Scientist: The target is a restriction endonuclease from the Terrabacteria group, possibly just one domain of it.

Target sequence: MGLFSKKKKDIHFEIVTGNDFEHIIAYYFQLTGAKKVEVSPPSNDGGKDVVFYEKKKKYIVECKKYTSQKIGRPKIQQFHSAIINENAAGGIFITTSYFTLAAIEYAQKHSIEIWDKDVLYTKLKKAKMNPRFHF

Starting binder: MSENFRRALRLARRNPRAAARRLRRYENGEADADADADADADAGGGSESDFLSRLMTAYYQMPEDERRRFRELLSQ

Backbone model:
Amino acid sequence: MGLFSKKKKDIHFEIVTGNDFEHIIAYYFQLTGAKKVEVSPPSNDGGKDVVFYEKKKKYIVECKKYTSQKIGRPKIQQFHSAIINENAAGGIFITTSYFTLAAIEYAQKHSIEIWDKDVLYTKLKKAKMNPRFHF
Amino acid sequence: MSENFRRALRLARRNPRAAARRLRRYENGEADADADADADADAGGGSESDFLSRLMTAYYQMPEDERRRFRELLSQ
């Protein structure tokens, strides 16, 4: 249902659920040239919400739509295991919140790319996407 | 200069010494993030570790040439 404001401004993506967030992220990768972008089924755990390919290399994405909870090292470690289990060339952990310093250190040490709220919003804006998040 | 660079610079100006120290540790692979997070939280305001976390995340989004330029800017 797209019945929202009739303001003369931009049309917004309404992001209500974590599943909505996963789909907007998949759309971002499609717009920016990734291949075979797929959103994983919502019922399974597994630490991979989106899968895409770049130059025949598999990448997985984990999405966490949080209001204020920070992402700590344990969640990054779980995602690291998912990258290995999927035999992915790499992974990106994306959140609407922020990471602890311990999470950032772990991610950097293991070459896991992370997008906090600031990085995420910058990338979405650069792609001409105007999401509206509901928490 | 990228948006990540500008953001990181704005964040670093809140406590340039803490920012420079954090950058040196992470770039040298010597970081103990748990211990350093506690030590670097000496400023009031409840979100001191937040500015460092946001700074470091933006920093690692930069290409290497911008990261080097950023480190030089913050060096003493």

Colleague: Every structure and outcome here comes from computation, not measurement.

Scientist: The first mutant changes the binder's Y to A at position 26, A to P at 31 and R to V at 54. Y26 hydrogen-bonds to target L101's backbone, A31 grazes target E105, and R54 packs on target Y98 and salt-bridges target D118. Is tighter binding predicted?

Colleague: No, far weaker, with no reliable pose. Valine cannot form that salt bridge, though the other edits may contribute.

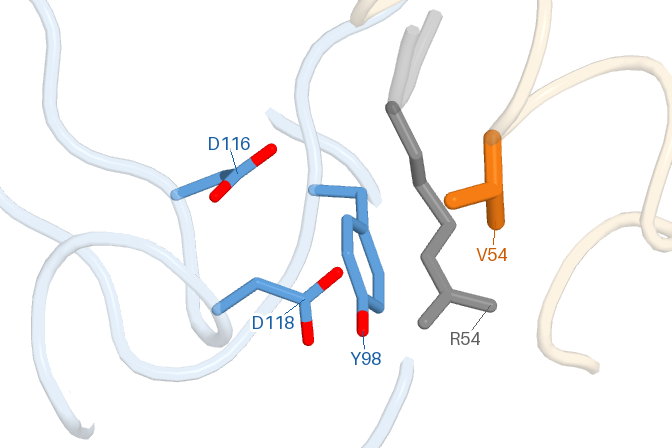
R to V at 54 near target Y98 and D118, with old side chains gray, new ones orange and target residues blue. Here and below, any dashes link polar atoms that lie close in one sampled model; the text goes by what most predictions agree on, which may be fewer bonds.

Scientist: Next come E to H at 3, S to N at 49 and S to I at 53. E3 touches target T122, S49 brushes target K70, and S53 hydrogen-bonds to the target backbone at F99 and L101. Does binding stay intact?

Colleague: No, predicted binding drops sharply and the placement becomes uncertain. Isoleucine is bulkier and lacks serine's hydroxyl, a plausible cause.

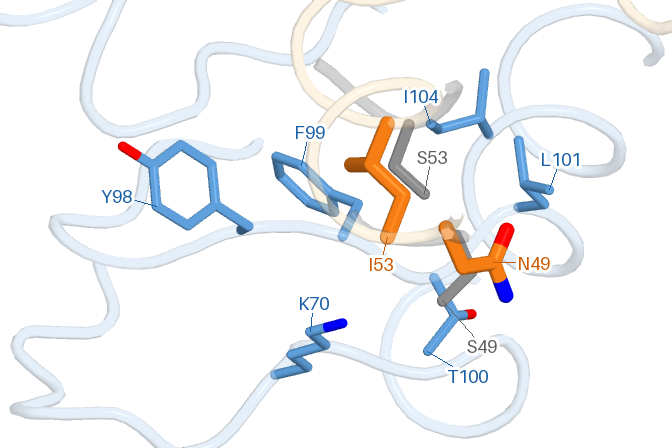
S to I at 53 and S to N at 49, overlaid on the earlier pose by target K70, F99 and L101.

Scientist: Weaker or stronger with R to K at 7, R to F at 54 and Q to N at 61? R7 contacts target D118 and T122, R54 pairs with D118, and Q61 meets target V119 and I114's backbone.

Colleague: Much weaker in the prediction, without a dependable pose. Both arginines beside target D118 are gone, which may matter most.

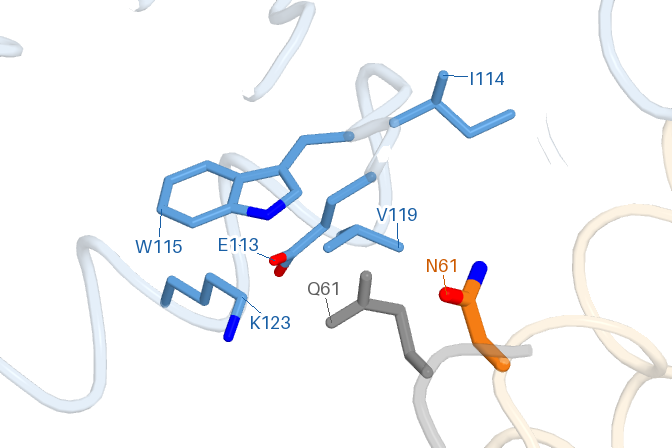
Q to N at 61 near target I114 and V119.

Scientist: Take R to H at 22, A to S at 31 and S to T at 49, which only skim target L101, E105 and K70, respectively. Does it bind more tightly?

Colleague: No, modelled binding is weaker and the pose unclear. Such marginal contacts don't explain that.

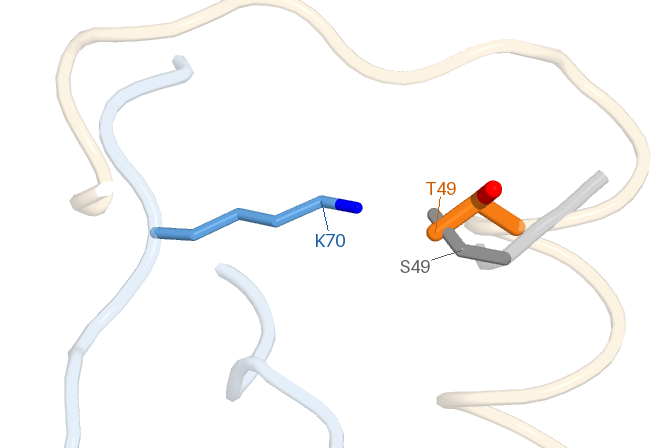
S to T at 49 beside target K70.

Scientist: Does binding survive A to L at 37 and M to K at 56? A37 has no lasting contact, while M56 rests on target L101 and I104.

Colleague: No, it is predicted to suffer badly, with no settled pose. Lysine probably puts a charge against a hydrophobic patch.

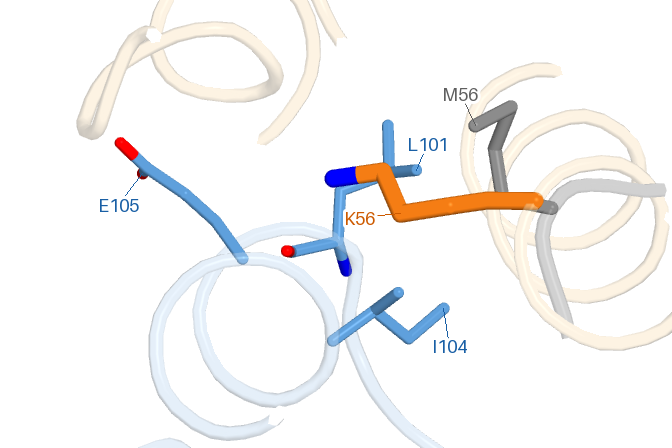
M to K at 56, overlaid on the earlier pose by target L101 and I104.

Scientist: Weaker or stronger with D to T at 50 and Q to N at 61? Both lie in binder helix 4, where D50 salt-bridges target K70 and Q61 hydrogen-bonds to target I114's backbone and touches V119.

Colleague: Far stronger, as computed, so this becomes the incumbent, our best so far. T50 hydrogen-bonds to target K70, N61 keeps glutamine's contacts, and binder R7 gains a salt bridge to target D118. The shorter amide may seat the helix better, but neither edit is isolated.

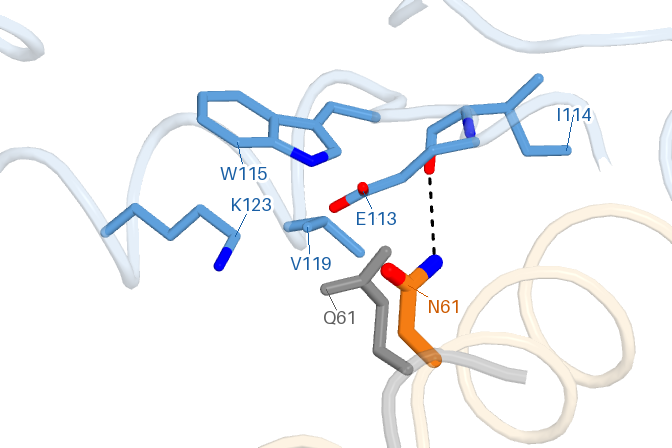
Q to N at 61 against target I114 and V119.

Scientist: In this incumbent, R22 packs on target L101, and A35 on target L101 and A102. Do R to H at 22 and A to G at 35 tighten binding?

Colleague: No, they are expected to weaken it. H22 hardly reaches L101 and G35 loses contact, although binder A31 now meets target E105. Less cover over the leucine may be the cost.

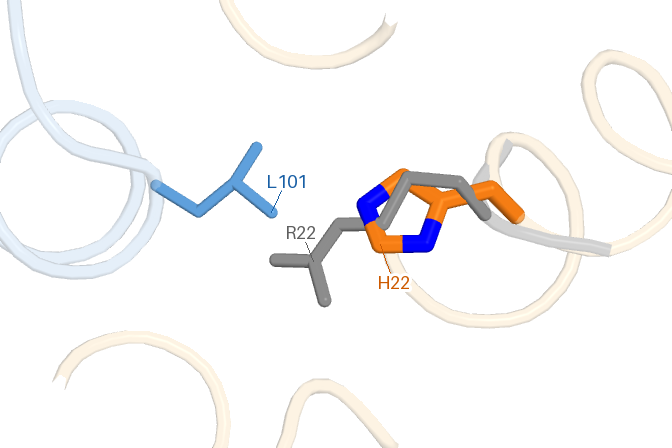
R to H at 22 near target L101.

Scientist: Is binding intact after E to R at 3, R to Y at 7 and S to I at 53? E3 and R7 contact target T122, R7 pairs with target D118, and S53 bonds to target F99's backbone.

Colleague: No, it is heavily impaired in the model, with no trustworthy pose. The new side chains can preserve neither R7's salt bridge nor S53's hydroxyl bond.

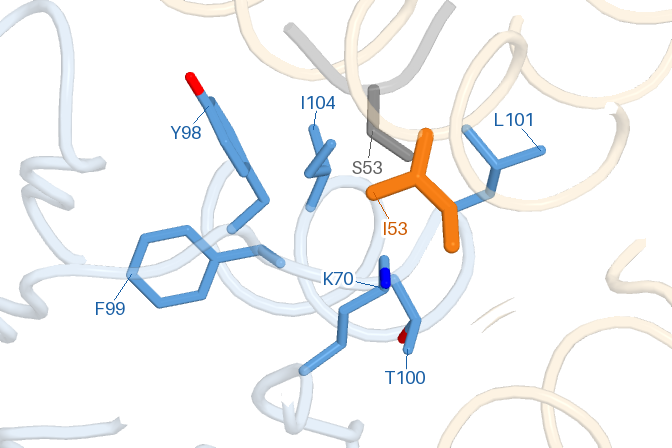
S to I at 53 near target F99 and L101.

Scientist: Weaker or stronger with S to D at 53 and R to M at 54, the residues holding target F99's backbone and D118?

Colleague: Far weaker by prediction, and the docking is unresolved. Aspartate cannot donate a hydrogen bond as serine does, and methionine has no charge. Either could be responsible.

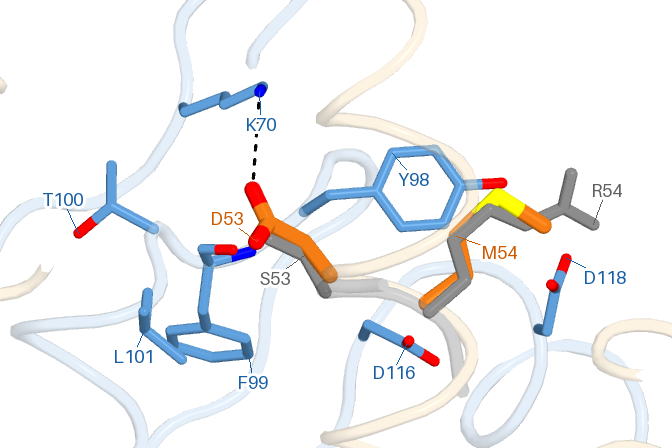
S to D at 53 and R to M at 54 near target F99, Y98 and D118.

Scientist: Both binder arginines, R7 and R54, salt-bridge target D118. Is binding tighter with R to E at 7 and R to K at 54?

Colleague: No, computed binding is much weaker, with no clear pose. Glutamate probably repels D118, and lysine, though positive, lacks arginine's flat, hydrogen-bonding tip.

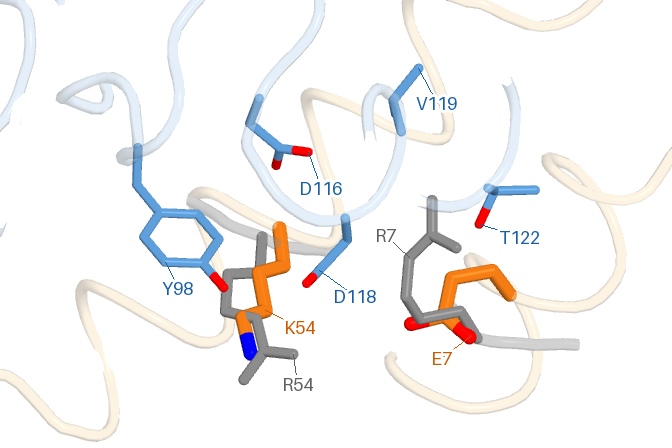
R to E at 7 and R to K at 54 around target D118.

Scientist: Do R to I at 22 and G to D at 29 preserve binding? R22 lies against target L101, and loop residue G29 grazes target E105 and K109.

Colleague: No, predicted binding declines. I22 only brushes L101 and D29 makes no stable contact, though binder T50 picks up target Y98. Lost packing or an acid near E105 could explain it.

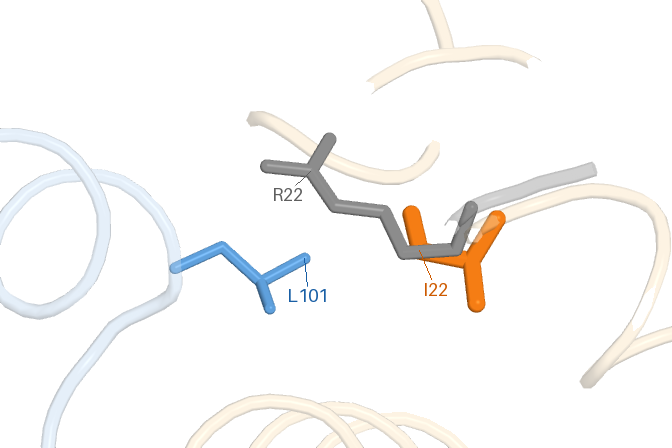
R to I at 22 near target L101.

Scientist: Weaker or stronger with E to M at 30 and Y to F at 60? E30 skims target E105. Y60 hydrogen-bonds to the target backbone at A107 and I112, and also packs on Q108 and I114.

Colleague: Neither, in the prediction, so the incumbent stays. M30 remains peripheral, F60 packs on target I104 and Q108, and binder R22 gains a salt bridge to target E105. The hydroxyl looks dispensable, unless that bridge compensates.

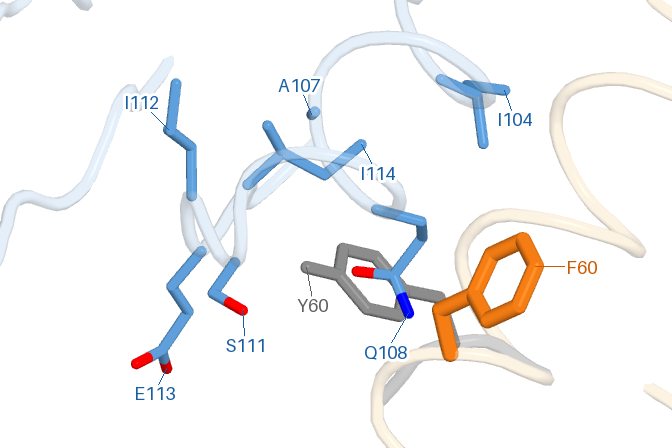
Y to F at 60 among target I104, A107, Q108 and I112.

Scientist: Do T to E at 50 and R to Q at 54 tighten binding? T50 bonds to target K70, and R54 contacts target Y98 and D118.

Colleague: No, modelled binding falls steeply, leaving no credible pose. Glutamate could pair with K70, but neutral glutamine probably cannot replace arginine at D118.

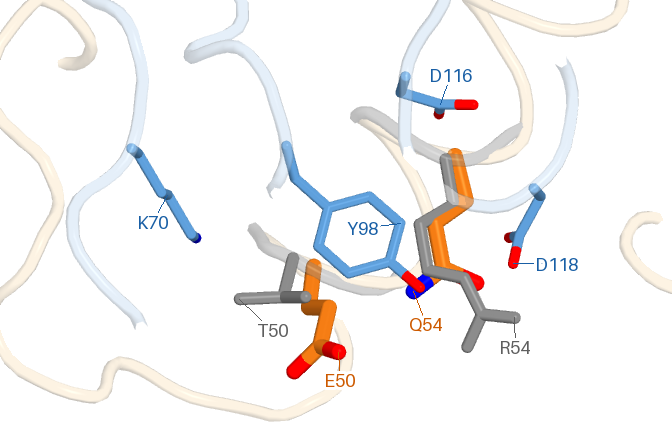
T to E at 50 and R to Q at 54 near target K70, Y98 and D118.

Scientist: Binder helix 2 now gets A to L at 18, R to V at 22 and Y to L at 26. A18 makes no regular contact, R22 touches target L101, and Y26 touches target Q108. Does binding hold?

Colleague: Yes, and it is predicted to improve, making this the incumbent. None of the new residues steadily touches the target. The pose shifts, and binder R25 packs on target L101 and E105, salt-bridging the latter. The benefit seems indirect and can't be assigned to one edit.

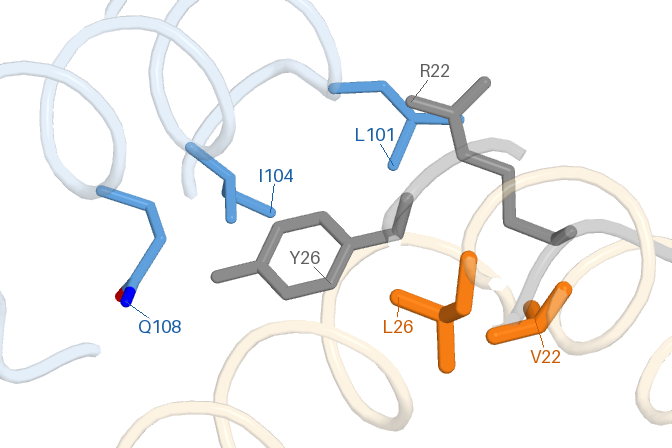
R to V at 22 and Y to L at 26 near target L101 and Q108.

Scientist: Weaker or stronger with T to K at 57 and N to D at 61? T57 sits on target I114 and D116, and N61 bonds to I114's backbone.

Colleague: Far weaker, as modelled, with no convincing pose. Lysine may crowd that spot, and aspartate loses the amide's hydrogen-bond donor.

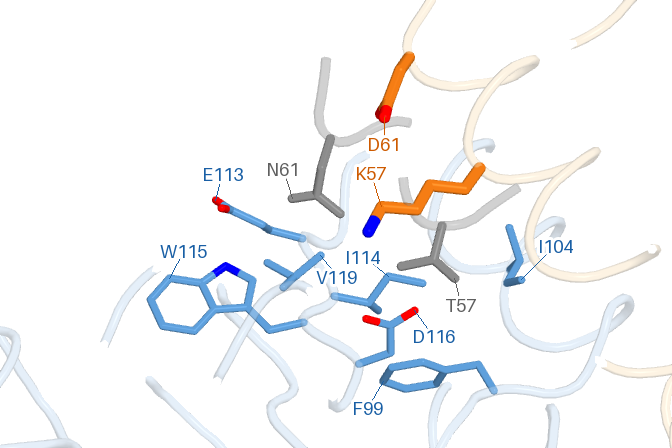
T to K at 57 and N to D at 61 near target I114 and D116.

Scientist: Consider reverting L to A at 18, T to D at 50 and N to Q at 61. L18 is off the interface, T50 contacts target K70 and Y98, and N61 contacts target I114 and V119. Tighter?

Colleague: No, predicted binding is far weaker. A18 stays clear of the target. D50 salt-bridges K70 and still meets Y98, while Q61 keeps the backbone bond but loses V119. Binder E30 and S49 gain contacts with target E105 and K70, but binder E3 leaves target T122 and R7 loses its bridge to target D118. This suggests T50 and N61, or one of them, help position binder helix 1.

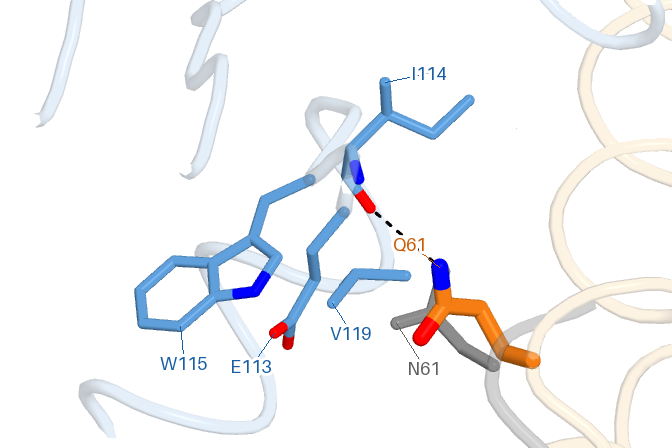
N to Q at 61 near target I114 and V119.

Scientist: Does binding withstand R to P at 7 and R to Y at 54, replacing target D118's salt-bridge partners?

Colleague: No, computed binding deteriorates greatly and the pose is indeterminate. Neither replacement is positive, and proline may disrupt helix 1.

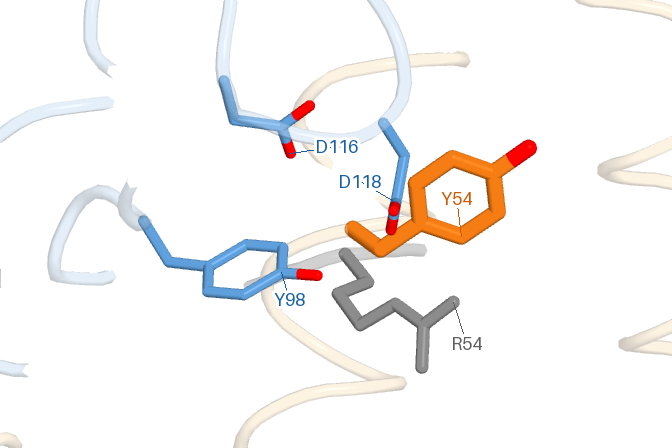
R to Y at 54 near target Y98 and D118.

Scientist: Weaker or stronger with R to K at 25, A to D at 35 and R to F at 54? R25 pairs with target E105, A35 has no consistent partner, and R54 pairs with target D118.

Colleague: Much weaker in the model, with no firm placement. Phenylalanine might pack on target Y98 but cannot satisfy D118. The other edits' share is unknown.

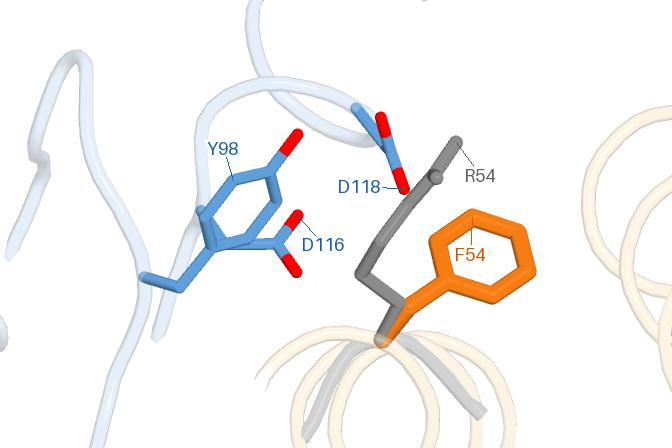
R to F at 54, overlaid on the earlier pose by target Y98 and D118.

Scientist: Is binding tighter with L to M at 52, R to P at 54 and M to L at 56? L52 covers target L101, R54 meets target Y98 and D118, and M56 covers target I104 and E105.

Colleague: No, it is predicted to be far weaker, and no pose stands out. Proline removes the salt bridge and probably distorts helix 4, masking whatever the milder edits do.

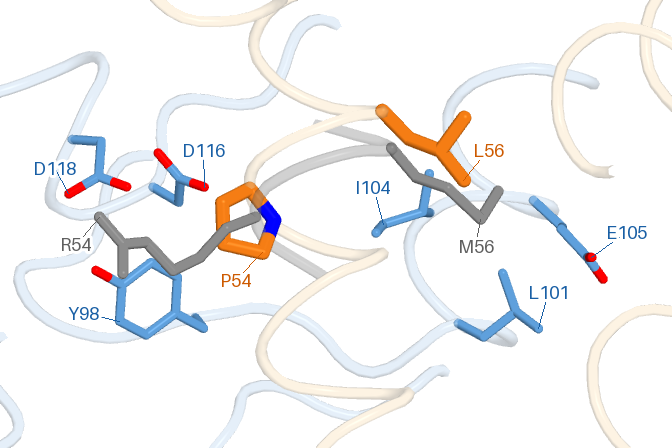
R to P at 54 and M to L at 56 near target Y98, D118 and I104.

Scientist: Which design is best overall?

Colleague: The incumbent, carrying L18, V22, L26, T50 and N61. Its predicted binding is far stronger than the start's, with a confidently modelled interface.

Final binder: MSENFRRALRLARRNPRLAARVLRRLENGEADADADADADADAGGGSESTFLSRLMTAYYNMPEDERRRFRELLSQ

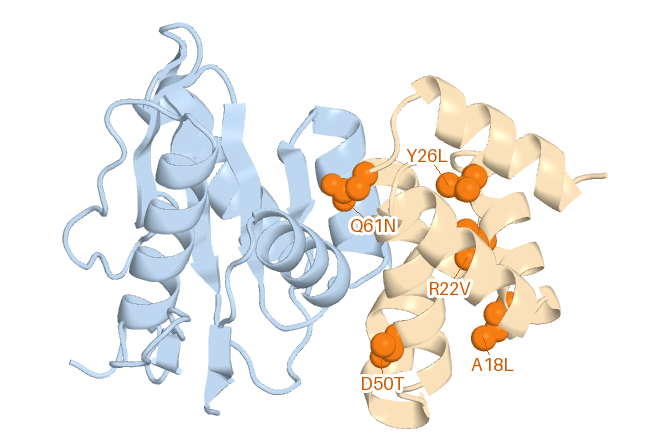
The whole final complex, with target pale blue, binder pale orange and changed side chains as orange spheres.

Scientist: What does this target want from a binder?

Colleague: The predictions favor a binder anchored by helix 4, with arginines at 54 and 7 pairing with target D118. Every mutant lacking R54 fares far worse, though it never changes alone. They favor small polar side chains elsewhere along that helix: T50 at target K70, S53 at target F99's backbone, T57 over target I114 and D116, and N61 at I114's backbone.

Hydrophobic L52 and M56 suit target L101 and I104, and a tyrosine or phenylalanine ring at 60 suits target I104 and Q108. At the edges, binder R25 pairs with target E105, and binder D42 with target K70.

With the caution that these edits all come in groups, the predictions argue against bulk or acid at 53, lysine at 56 or 57, aspartate at 61, proline in the contacting helices, and restoring D50 and Q61 together.